Client: The target is a WGR domain-containing protein from unclassified Caudoviricetes.

Target sequence: MTERVQYPEVAWTCEYDDDRRWDGKAEGFEFSIRYQWAGRDKGFWCALVNSRAIQTGSGPHGYRFESAEAAKKAAVATMKDRIDAKVQVALNTLKTYTNYYVS

Starting binder: MSEAAKKYKKGSKMWRLVKLFDDLQALIDEMRAAGGNMSEDDKKRLLKKIDRALKALEDFRDDLRRSAENQ

Predicted structure:
């Protein structure tokens, strides 16, 4: 059987016993999962992918996750979506070359 | 050789994909330098490389889809 390509595996670390911050790495991606200890989002989690917070919805609460696990899952899904988009752009580019040079 | 090809084990699926795209880009650059005029043999050579690159990239995409289905 031929070898198969897989999405990068995210390596998560939590450097403190309180589990309030997880850092993650995969090729081309950095993740931060953070508990919100104060402010209007107190008691919720946020997820950053390459230093940008990801949204769960619209409106003032669109950056809230109910748990670290929900935030991690959303961050990984965001990585997969971005990889898929890059693959689609490459496919479209190759098809453009075919159309340009064949016709 | 591109920087991306250096990240992968020589002969691996990823290495071969990156190598194929590098070879395709080099061919396209050669043809652009020649002013865009191509012989029929040059067109056939280019189309073969594009077809190989498309098939390799589609296989890559299918692998990712199968990986996601196993989650």
């Amino acid at each position: 059987m031929t070898e198969r390509v897989q999405y990068p595996e995210v390596a998560w670390t939590c450097e403190y016993d309180d589990d309030r911050r997880w850092d993650g790495k995969a090729e081309g991606f950095e993740f931060s999962i953070r508990y919100q200890w104060a402010g209007r989002d107190k008691g919720f989690w946020c997820a950053l992918v390459n230093s940008r917070a990801i949204q769960t919805g619209s409106g003032p609460h669109g950056y809230r996750f109910e748990s670290a696990e929900a935030a991690k899952k959303a961050a990984v899904a965001t990585m997969k979506d971005r990889i898929d988009a890059k693959v689609q752009v490459a496919l479209n580019t190759l098809k453009t070359y075919t159309n340009y040079y064949v016709s | 050789m591109s920087e991306a090809a250096k990240k992968y084990k020589k002969g691996s699926k990823m290495w071969r994909l990156v190598k194929l795209f590098d070879d395709l880009q080099a061919l396209i650059d050669e043809m652009r330098a020649a002013g865009g005029n191509m012989s029929e043999d040059d067109k056939k050579r280019l189309l073969k490389k594009i077809d190989r690159a498309l098939k390799a990239l589609e296989d890559f995409r299918d692998d990712l889809r199968r990986s996601a289905e196993n989650q």

Consultant: All the structures and binding effects we discuss are computed predictions, not measurements.

Client: What does E58→I/S67→L do to the binder? E58 grazes target L91, and S67 rests against target Q6.

Consultant: The design comes out far behind the start in the prediction. It has no reliable pose, so its contacts cannot be read and neither mutation can be singled out. The start remains the incumbent.

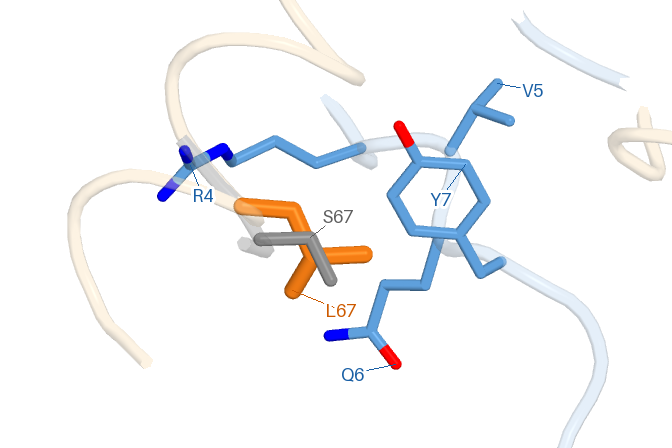
Binder S67→L overlaid on the earlier pose, with the old side chain gray, the new one orange and target R4, V5, Q6 and Y7 blue. Dashes in these pictures mark polar contacts in a single prediction; a bond that most other predictions lack is treated as absent in the text.

Client: And F60→M/S67→I? Binder F60 touches target V5 and V87, while S67 meets target Q6.

Consultant: This is a much poorer predicted binder, again without a dependable pose. Both designs put a larger hydrophobic residue at binder position 67, which may suit it badly, though the accompanying mutations could be responsible.

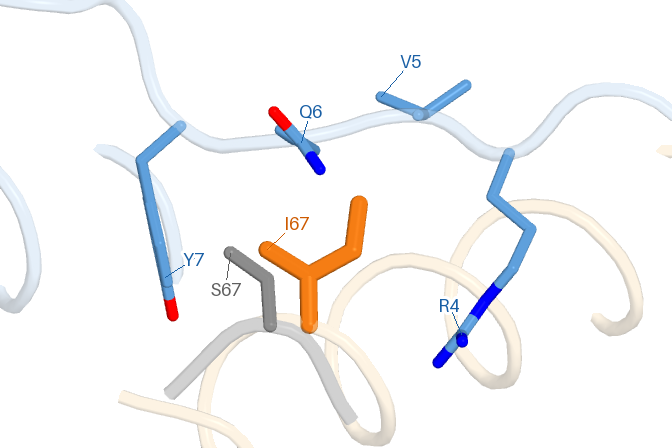
Binder S67→I overlaid on the earlier pose, near target R4, V5, Q6 and Y7.

Client: What about K13→P/L54→I? Binder K13 hydrogen-bonds with target E3 and touches V5; binder L54 lies against target L94 and K95.

Consultant: The pair is predicted to be highly advantageous, and this design becomes the incumbent. P13, at the start of helix 2, nestles against target V5, Q6, Y7 and E27, while I54 keeps the leucine's partners. Binder M14 gains target I83, and binder L17 gains target K86 and V87. Proline's rigid ring may settle the helix end against the target's loops, but its effect is not separated from that of I54.

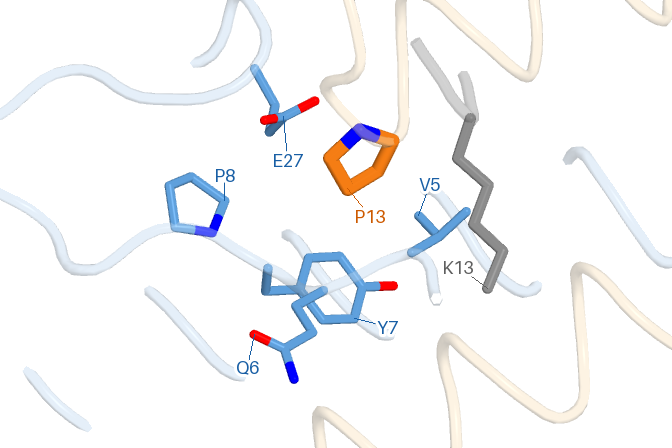
Binder K13→P near target V5, Q6, Y7, P8 and E27, with the old binder overlaid on the new pose.

Client: How does S12→K/L64→I compare? Binder S12 hydrogen-bonds to target E27, and binder L64 touches target V5 and Y7.

Consultant: It falls behind the incumbent in the prediction. I64 keeps the same partners, but K12 only brushes E27. A short hydroxyl side chain may suit this loop better than a long lysine, despite the complementary charge.

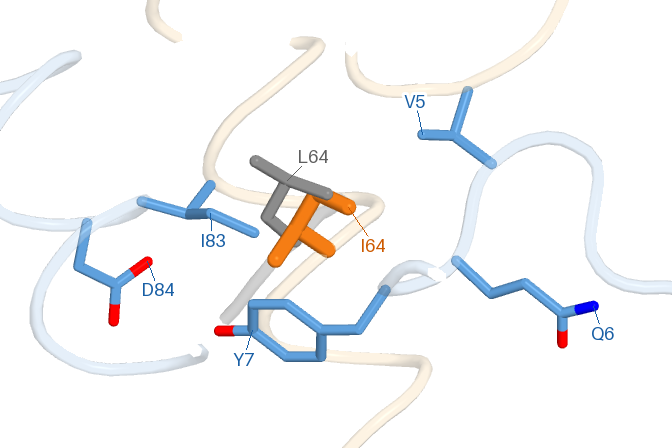
Binder L64→I beside target V5, Q6, Y7, I83 and D84.

Client: Take Y8→M/R61→K. Binder Y8 leans on target E27, and binder R61 on target V87 and L91.

Consultant: The expected result is a much weaker binder. M8 still meets E27, while K61 trades its packing for a hydrogen bond to target Q88. Binder P13 also loses target Y7 and E27. Keeping the positive charge may not replace arginine's reach and broad surface.

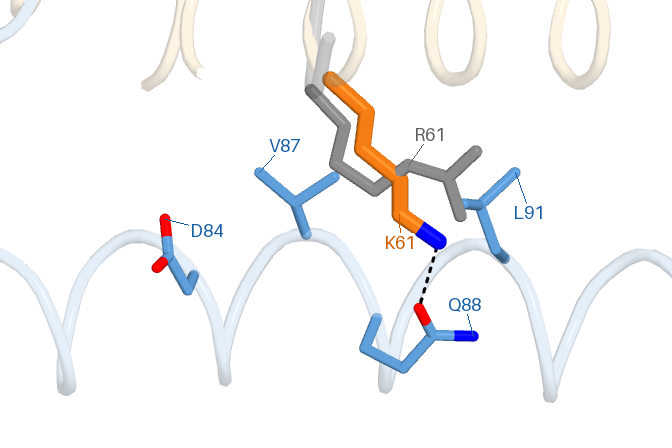
Binder R61→K beside target D84, V87, Q88 and L91.

Client: What of L47→Y/L57→M? Binder L47 contacts target T98 and V102; binder L57 contacts target A90 and L91.

Consultant: Together they are expected to hurt. Y47 keeps only V102, while M57 adds target V87 to the leucine's partners. A flexible methionine may fit less snugly even as it reaches further, though the tyrosine could also contribute.

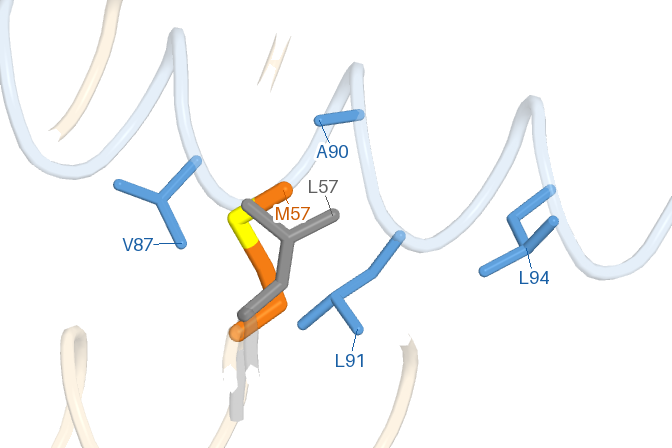
Binder L57→M among target V87, A90, L91 and L94.

Client: And R16→Y/R66→D? Binder R16 touches target V5, and binder R66 lies against target R4, another positive charge.

Consultant: The pair is predicted to be tolerated, with essentially no change, so the incumbent stays. Y16 still touches V5, and D66 has no lasting partner. Removing the repulsion also removes the packing on R4, and those effects may cancel.

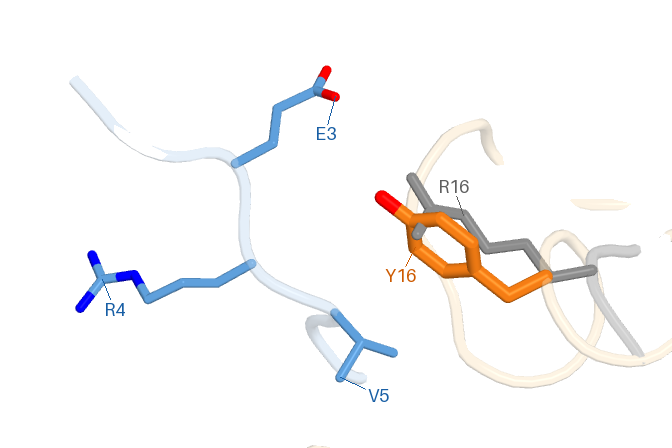
Binder R16→Y beside target E3, R4 and V5.

Client: Consider L24→D/R61→L. Binder L24 sits against target A90 and L94, and R61 against target V87 and L91.

Consultant: That is predicted to be very damaging. D24 keeps only L94, L61 touches target D84 and V87, and binder P13 loses much of its loop packing. A carboxylate against a hydrophobic surface is probably costly, and losing the arginine may add to that.

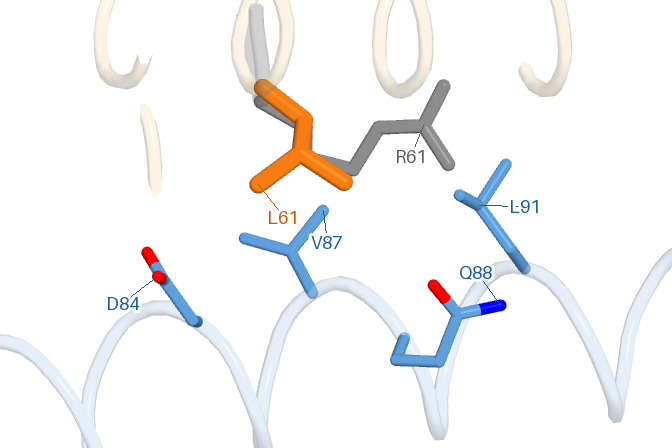
Binder R61→L beside target D84, V87, Q88 and L91.

Client: What happens with S67→R/A68→S? Binder S67 touches target Q6 and hydrogen-bonds to the backbone of target Y7, a residue that binder A68 also touches.

Consultant: The design is a poorer predicted binder. R67 loses the hydrogen bond, meets target V5 and approaches the positive target R4. S68 only skims target Y7 and K80. As with leucine and isoleucine, the larger residue may be a poor substitute for serine at 67.

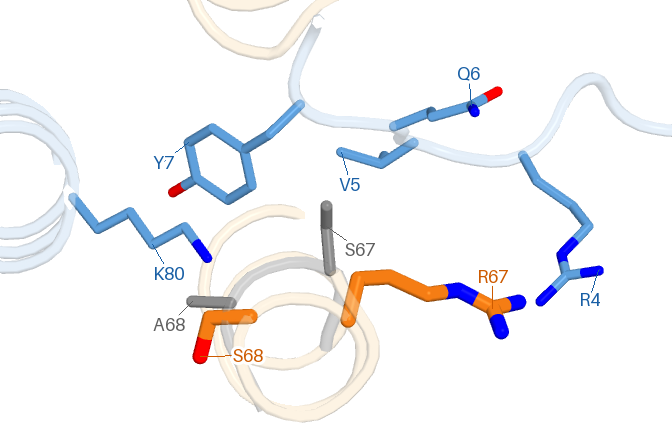
Binder S67→R/A68→S near target R4, V5, Q6, Y7 and K80.

Client: How about E58→L/A68→F? In the incumbent, E58 touches target L91 and forms a salt bridge with target K95, while A68 meets target Y7.

Consultant: This one comes out behind in the prediction. L58 retains L91 but cannot form the salt bridge, and F68 lies against target K80 instead of Y7. Either the lost charge pair or the added bulk could explain it.

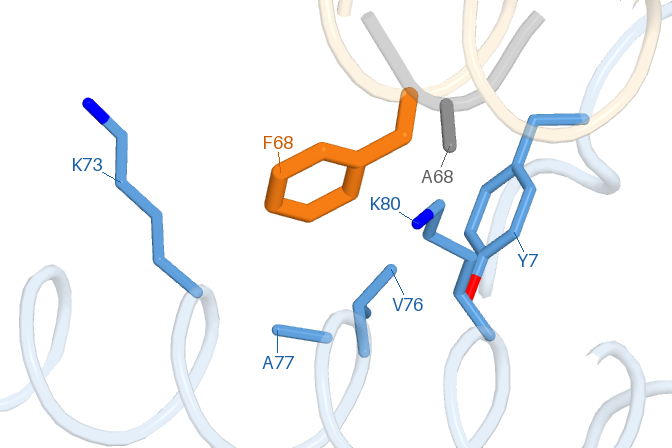
Binder A68→F near target Y7, K73, V76, A77 and K80.

Client: And M31→F/L57→V? Binder M31 lies against target Y97 and Y101, and L57 against target A90 and L91.

Consultant: Predicted binding is far weaker. F31 keeps only Y101, V57 retains both partners, and binder P13 and M14 lose contacts with the target's loops. Valine is shorter and less favorable in a helix than leucine, and the rigid phenyl ring may fit the tyrosines less well than methionine.

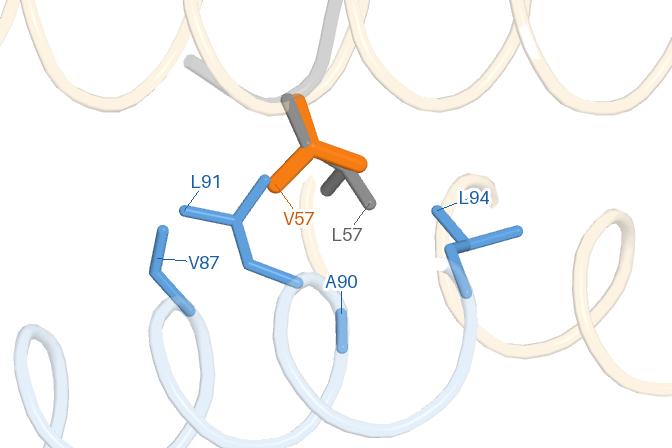
Binder L57→V among target V87, A90, L91 and L94.

Client: What does L17→D/L27→M do? Binder L17 rests on target K86 and V87; binder L27 hardly reaches target L94.

Consultant: It is expected to hurt greatly. M27 stays just as peripheral, while D17 makes no persistent contact, even with the positive K86. The loss of leucine's hydrophobic packing at 17 is the likelier cause.

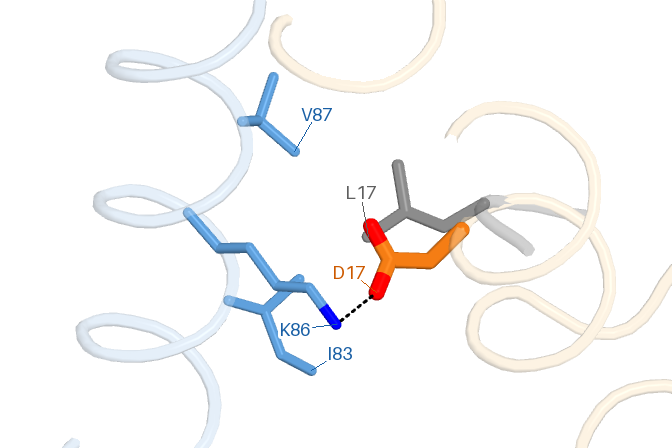
Binder L17→D near target I83, K86 and V87.

Client: Suppose the binder has S12→L/R16→D. S12 hydrogen-bonds to target E27, and R16 touches target V5.

Consultant: It comes out far behind in the prediction, and the pose shifts. L12 merely grazes target R4 and Q6, D16 has no stable partner, and binder M14 loses its backbone hydrogen bond to E27. Both replacements of S12 give up its hydrogen bond, suggesting that it helps position this region.

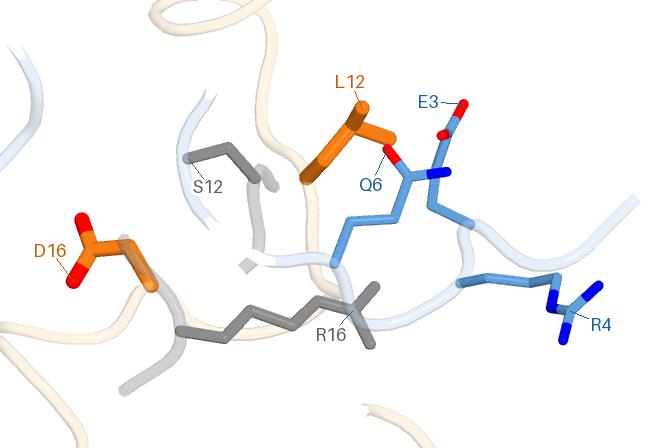
Binder S12→L/R16→D near target E3, R4 and Q6, with the old binder overlaid on the new pose.

Client: What about M38→I/A68→D? Binder M38 brushes target Y101, and A68 touches target Y7.

Consultant: The design is expected to be a weaker binder, although I38 packs against Y101 and D68 forms a salt bridge with target K80. Neighboring binder S67 loses its contacts with target Q6 and Y7, which may outweigh those gains. Every replacement of A68 also loosens its own contact with Y7.

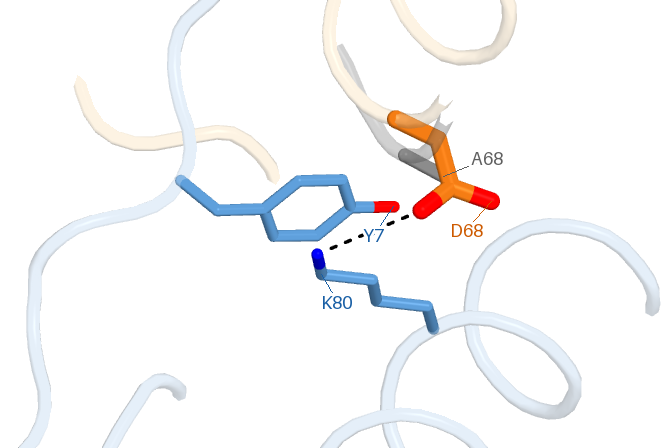
Binder A68→D beside target Y7 and K80.

Client: And M14→F/L57→M? Binder M14 touches target E27, I83 and K86, and its backbone hydrogen-bonds to E27. L57 meets target A90 and L91.

Consultant: The combination is predicted to be damaging. F14 lies against target P8, E9, A26 and E27, giving up I83, K86 and the hydrogen bond. M57 again adds target V87. The ring may not fit where methionine does, but L57→M appears in another losing design and could share the blame.

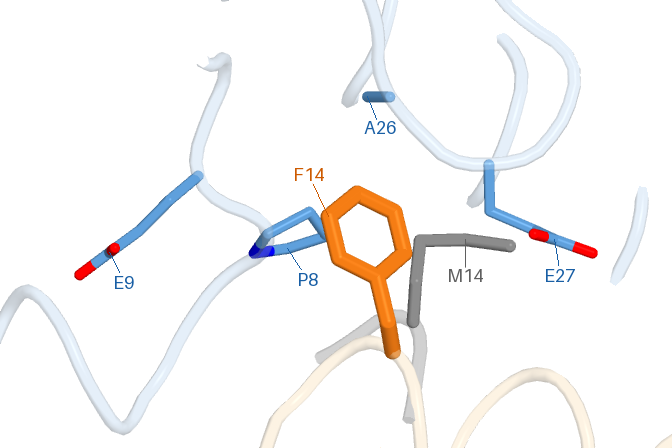
Binder M14→F near target P8, E9, A26 and E27, with the old binder overlaid on the new pose.

Client: How does L47→M/R65→E fare? Binder L47 touches target T98 and V102, and binder R65 forms a salt bridge with target D84.

Consultant: It is a much poorer predicted binder. M47 keeps only V102, E65 has no regular partner, and binder P13 loses much of its packing. The charge reversal is the likelier culprit, since it replaces attraction to D84 with possible repulsion.

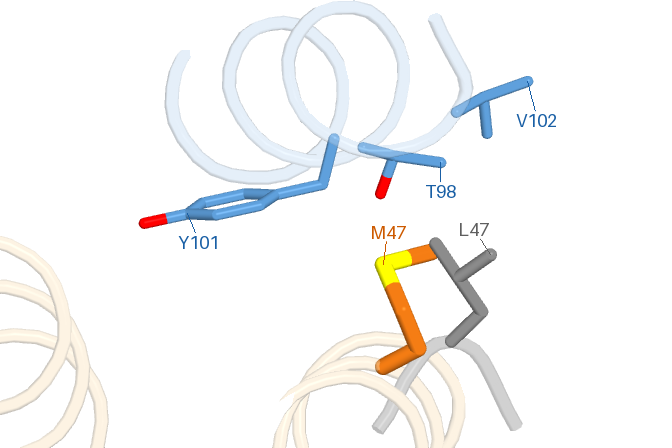
Binder L47→M beside target T98, Y101 and V102.

Client: Take M14→H/L24→W. Binder M14 spans target E27, I83 and K86, and L24 contacts target A90 and L94.

Consultant: The prediction puts it far behind the incumbent. H14 hydrogen-bonds with E27 and K86 and still touches I83, while W24 meets target T93 and L94 but leaves A90. These contacts do not readily explain so large a drop; burying a polar histidine or accommodating tryptophan may be costly.

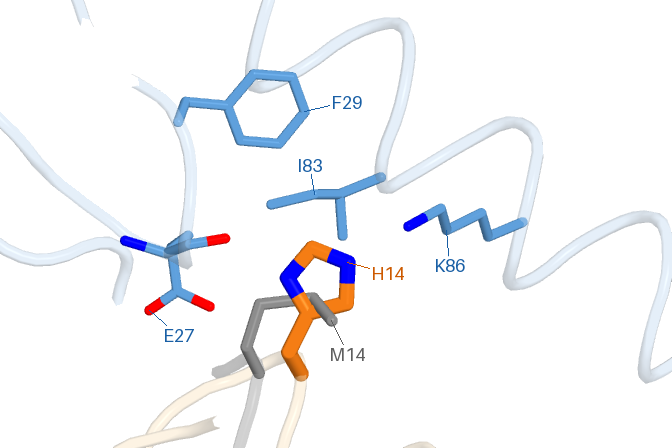
Binder M14→H among target E27, F29, I83 and K86.

Client: What about F21→Q/L47→R? Binder F21 lies against target K86 and A90, and L47 against target T98 and V102.

Consultant: This design comes out ahead in the prediction and becomes the incumbent. Q21 has no lasting target contact, and R47 only grazes V102, so the contacts do not explain the gain. Polar side chains may suit these positions if they face solvent, but neither mutation can be credited alone.

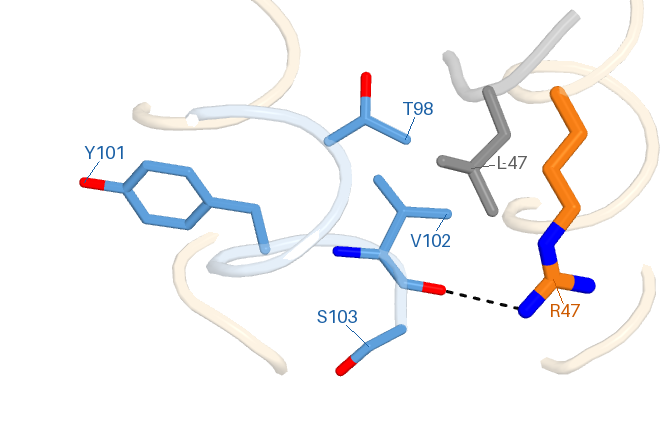
Binder L47→R near target T98, Y101, V102 and S103.

Client: And M14→K/R61→N? Binder M14 still meets target E27, I83 and K86, while R61 now touches target V87 and hydrogen-bonds to target Q88.

Consultant: It is expected to be a far weaker binder, with no trustworthy pose to inspect. Lysine could be repelled by target K86, and asparagine lacks arginine's reach, but both explanations are conjecture. The incumbent stays.

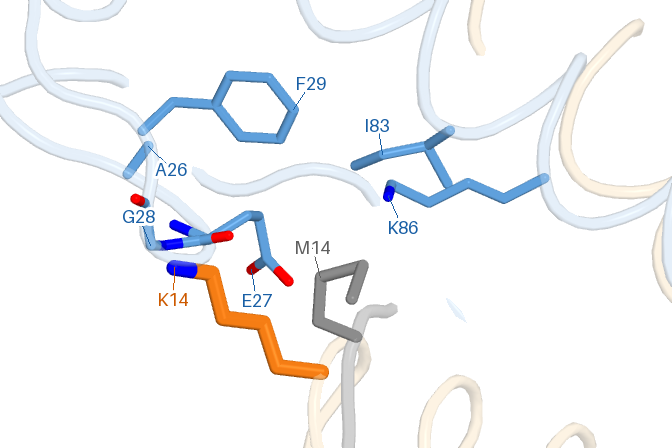
Binder M14→K overlaid on the earlier pose, near target E27, F29, I83 and K86.

Client: Which design is best overall?

Consultant: The one carrying K13→P/F21→Q/L47→R/L54→I. It is a far better predicted binder than the start, with a confidently modelled interface.

Its sequence: MSEAAKKYKKGSPMWRLVKLQDDLQALIDEMRAAGGNMSEDDKKRLRKKIDRAIKALEDFRDDLRRSAENQ

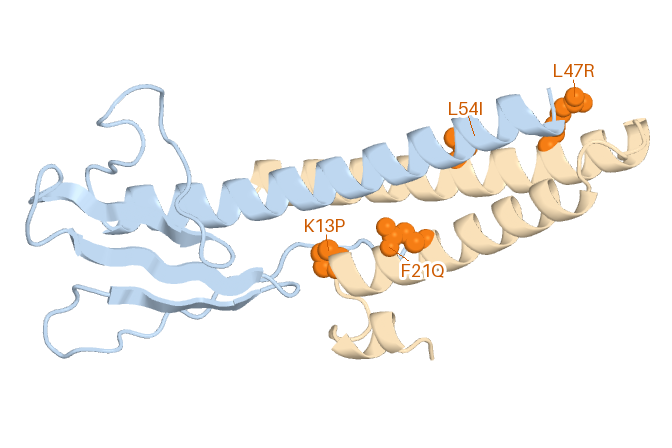
The whole final complex, with the target pale blue, the binder pale orange and the side chains that differ from the start as orange spheres.

Client: So what does this target want from a binder?

Consultant: The predictions favor hydrophobic side chains along the target helix from I83 to V102. Binder L17, L24, I50, I54, L57 and F60 cover the stretch from target K86 to T98, while binder I28, M31, R32 and L46 meet the patch of target Y97, Y101 and V102.

At the target's loops, they favor binder P13, which arrives together with I54, flanked by a small hydrogen-bonding S12 and a flexible, nonpolar M14 that links target E27 to I83 and K86. Binder L64 covers target V5 and Y7, with small residues preferred at binder 67 and 68. Arginine is favored at binder 61, against target V87 and Q88, and at 65, opposite target D84. Binder 21 and 47 can be polar together.

The predictions disfavor designs with acids at binder 17, 24 or 65, bulk at 12, 67 or 68, or replacements for M14, L57 or R61. Because the mutations come in pairs, these individual preferences remain inferences. An added salt bridge or hydrogen bond does not by itself make a better predicted binder, especially when existing contacts with the target's loops are lost.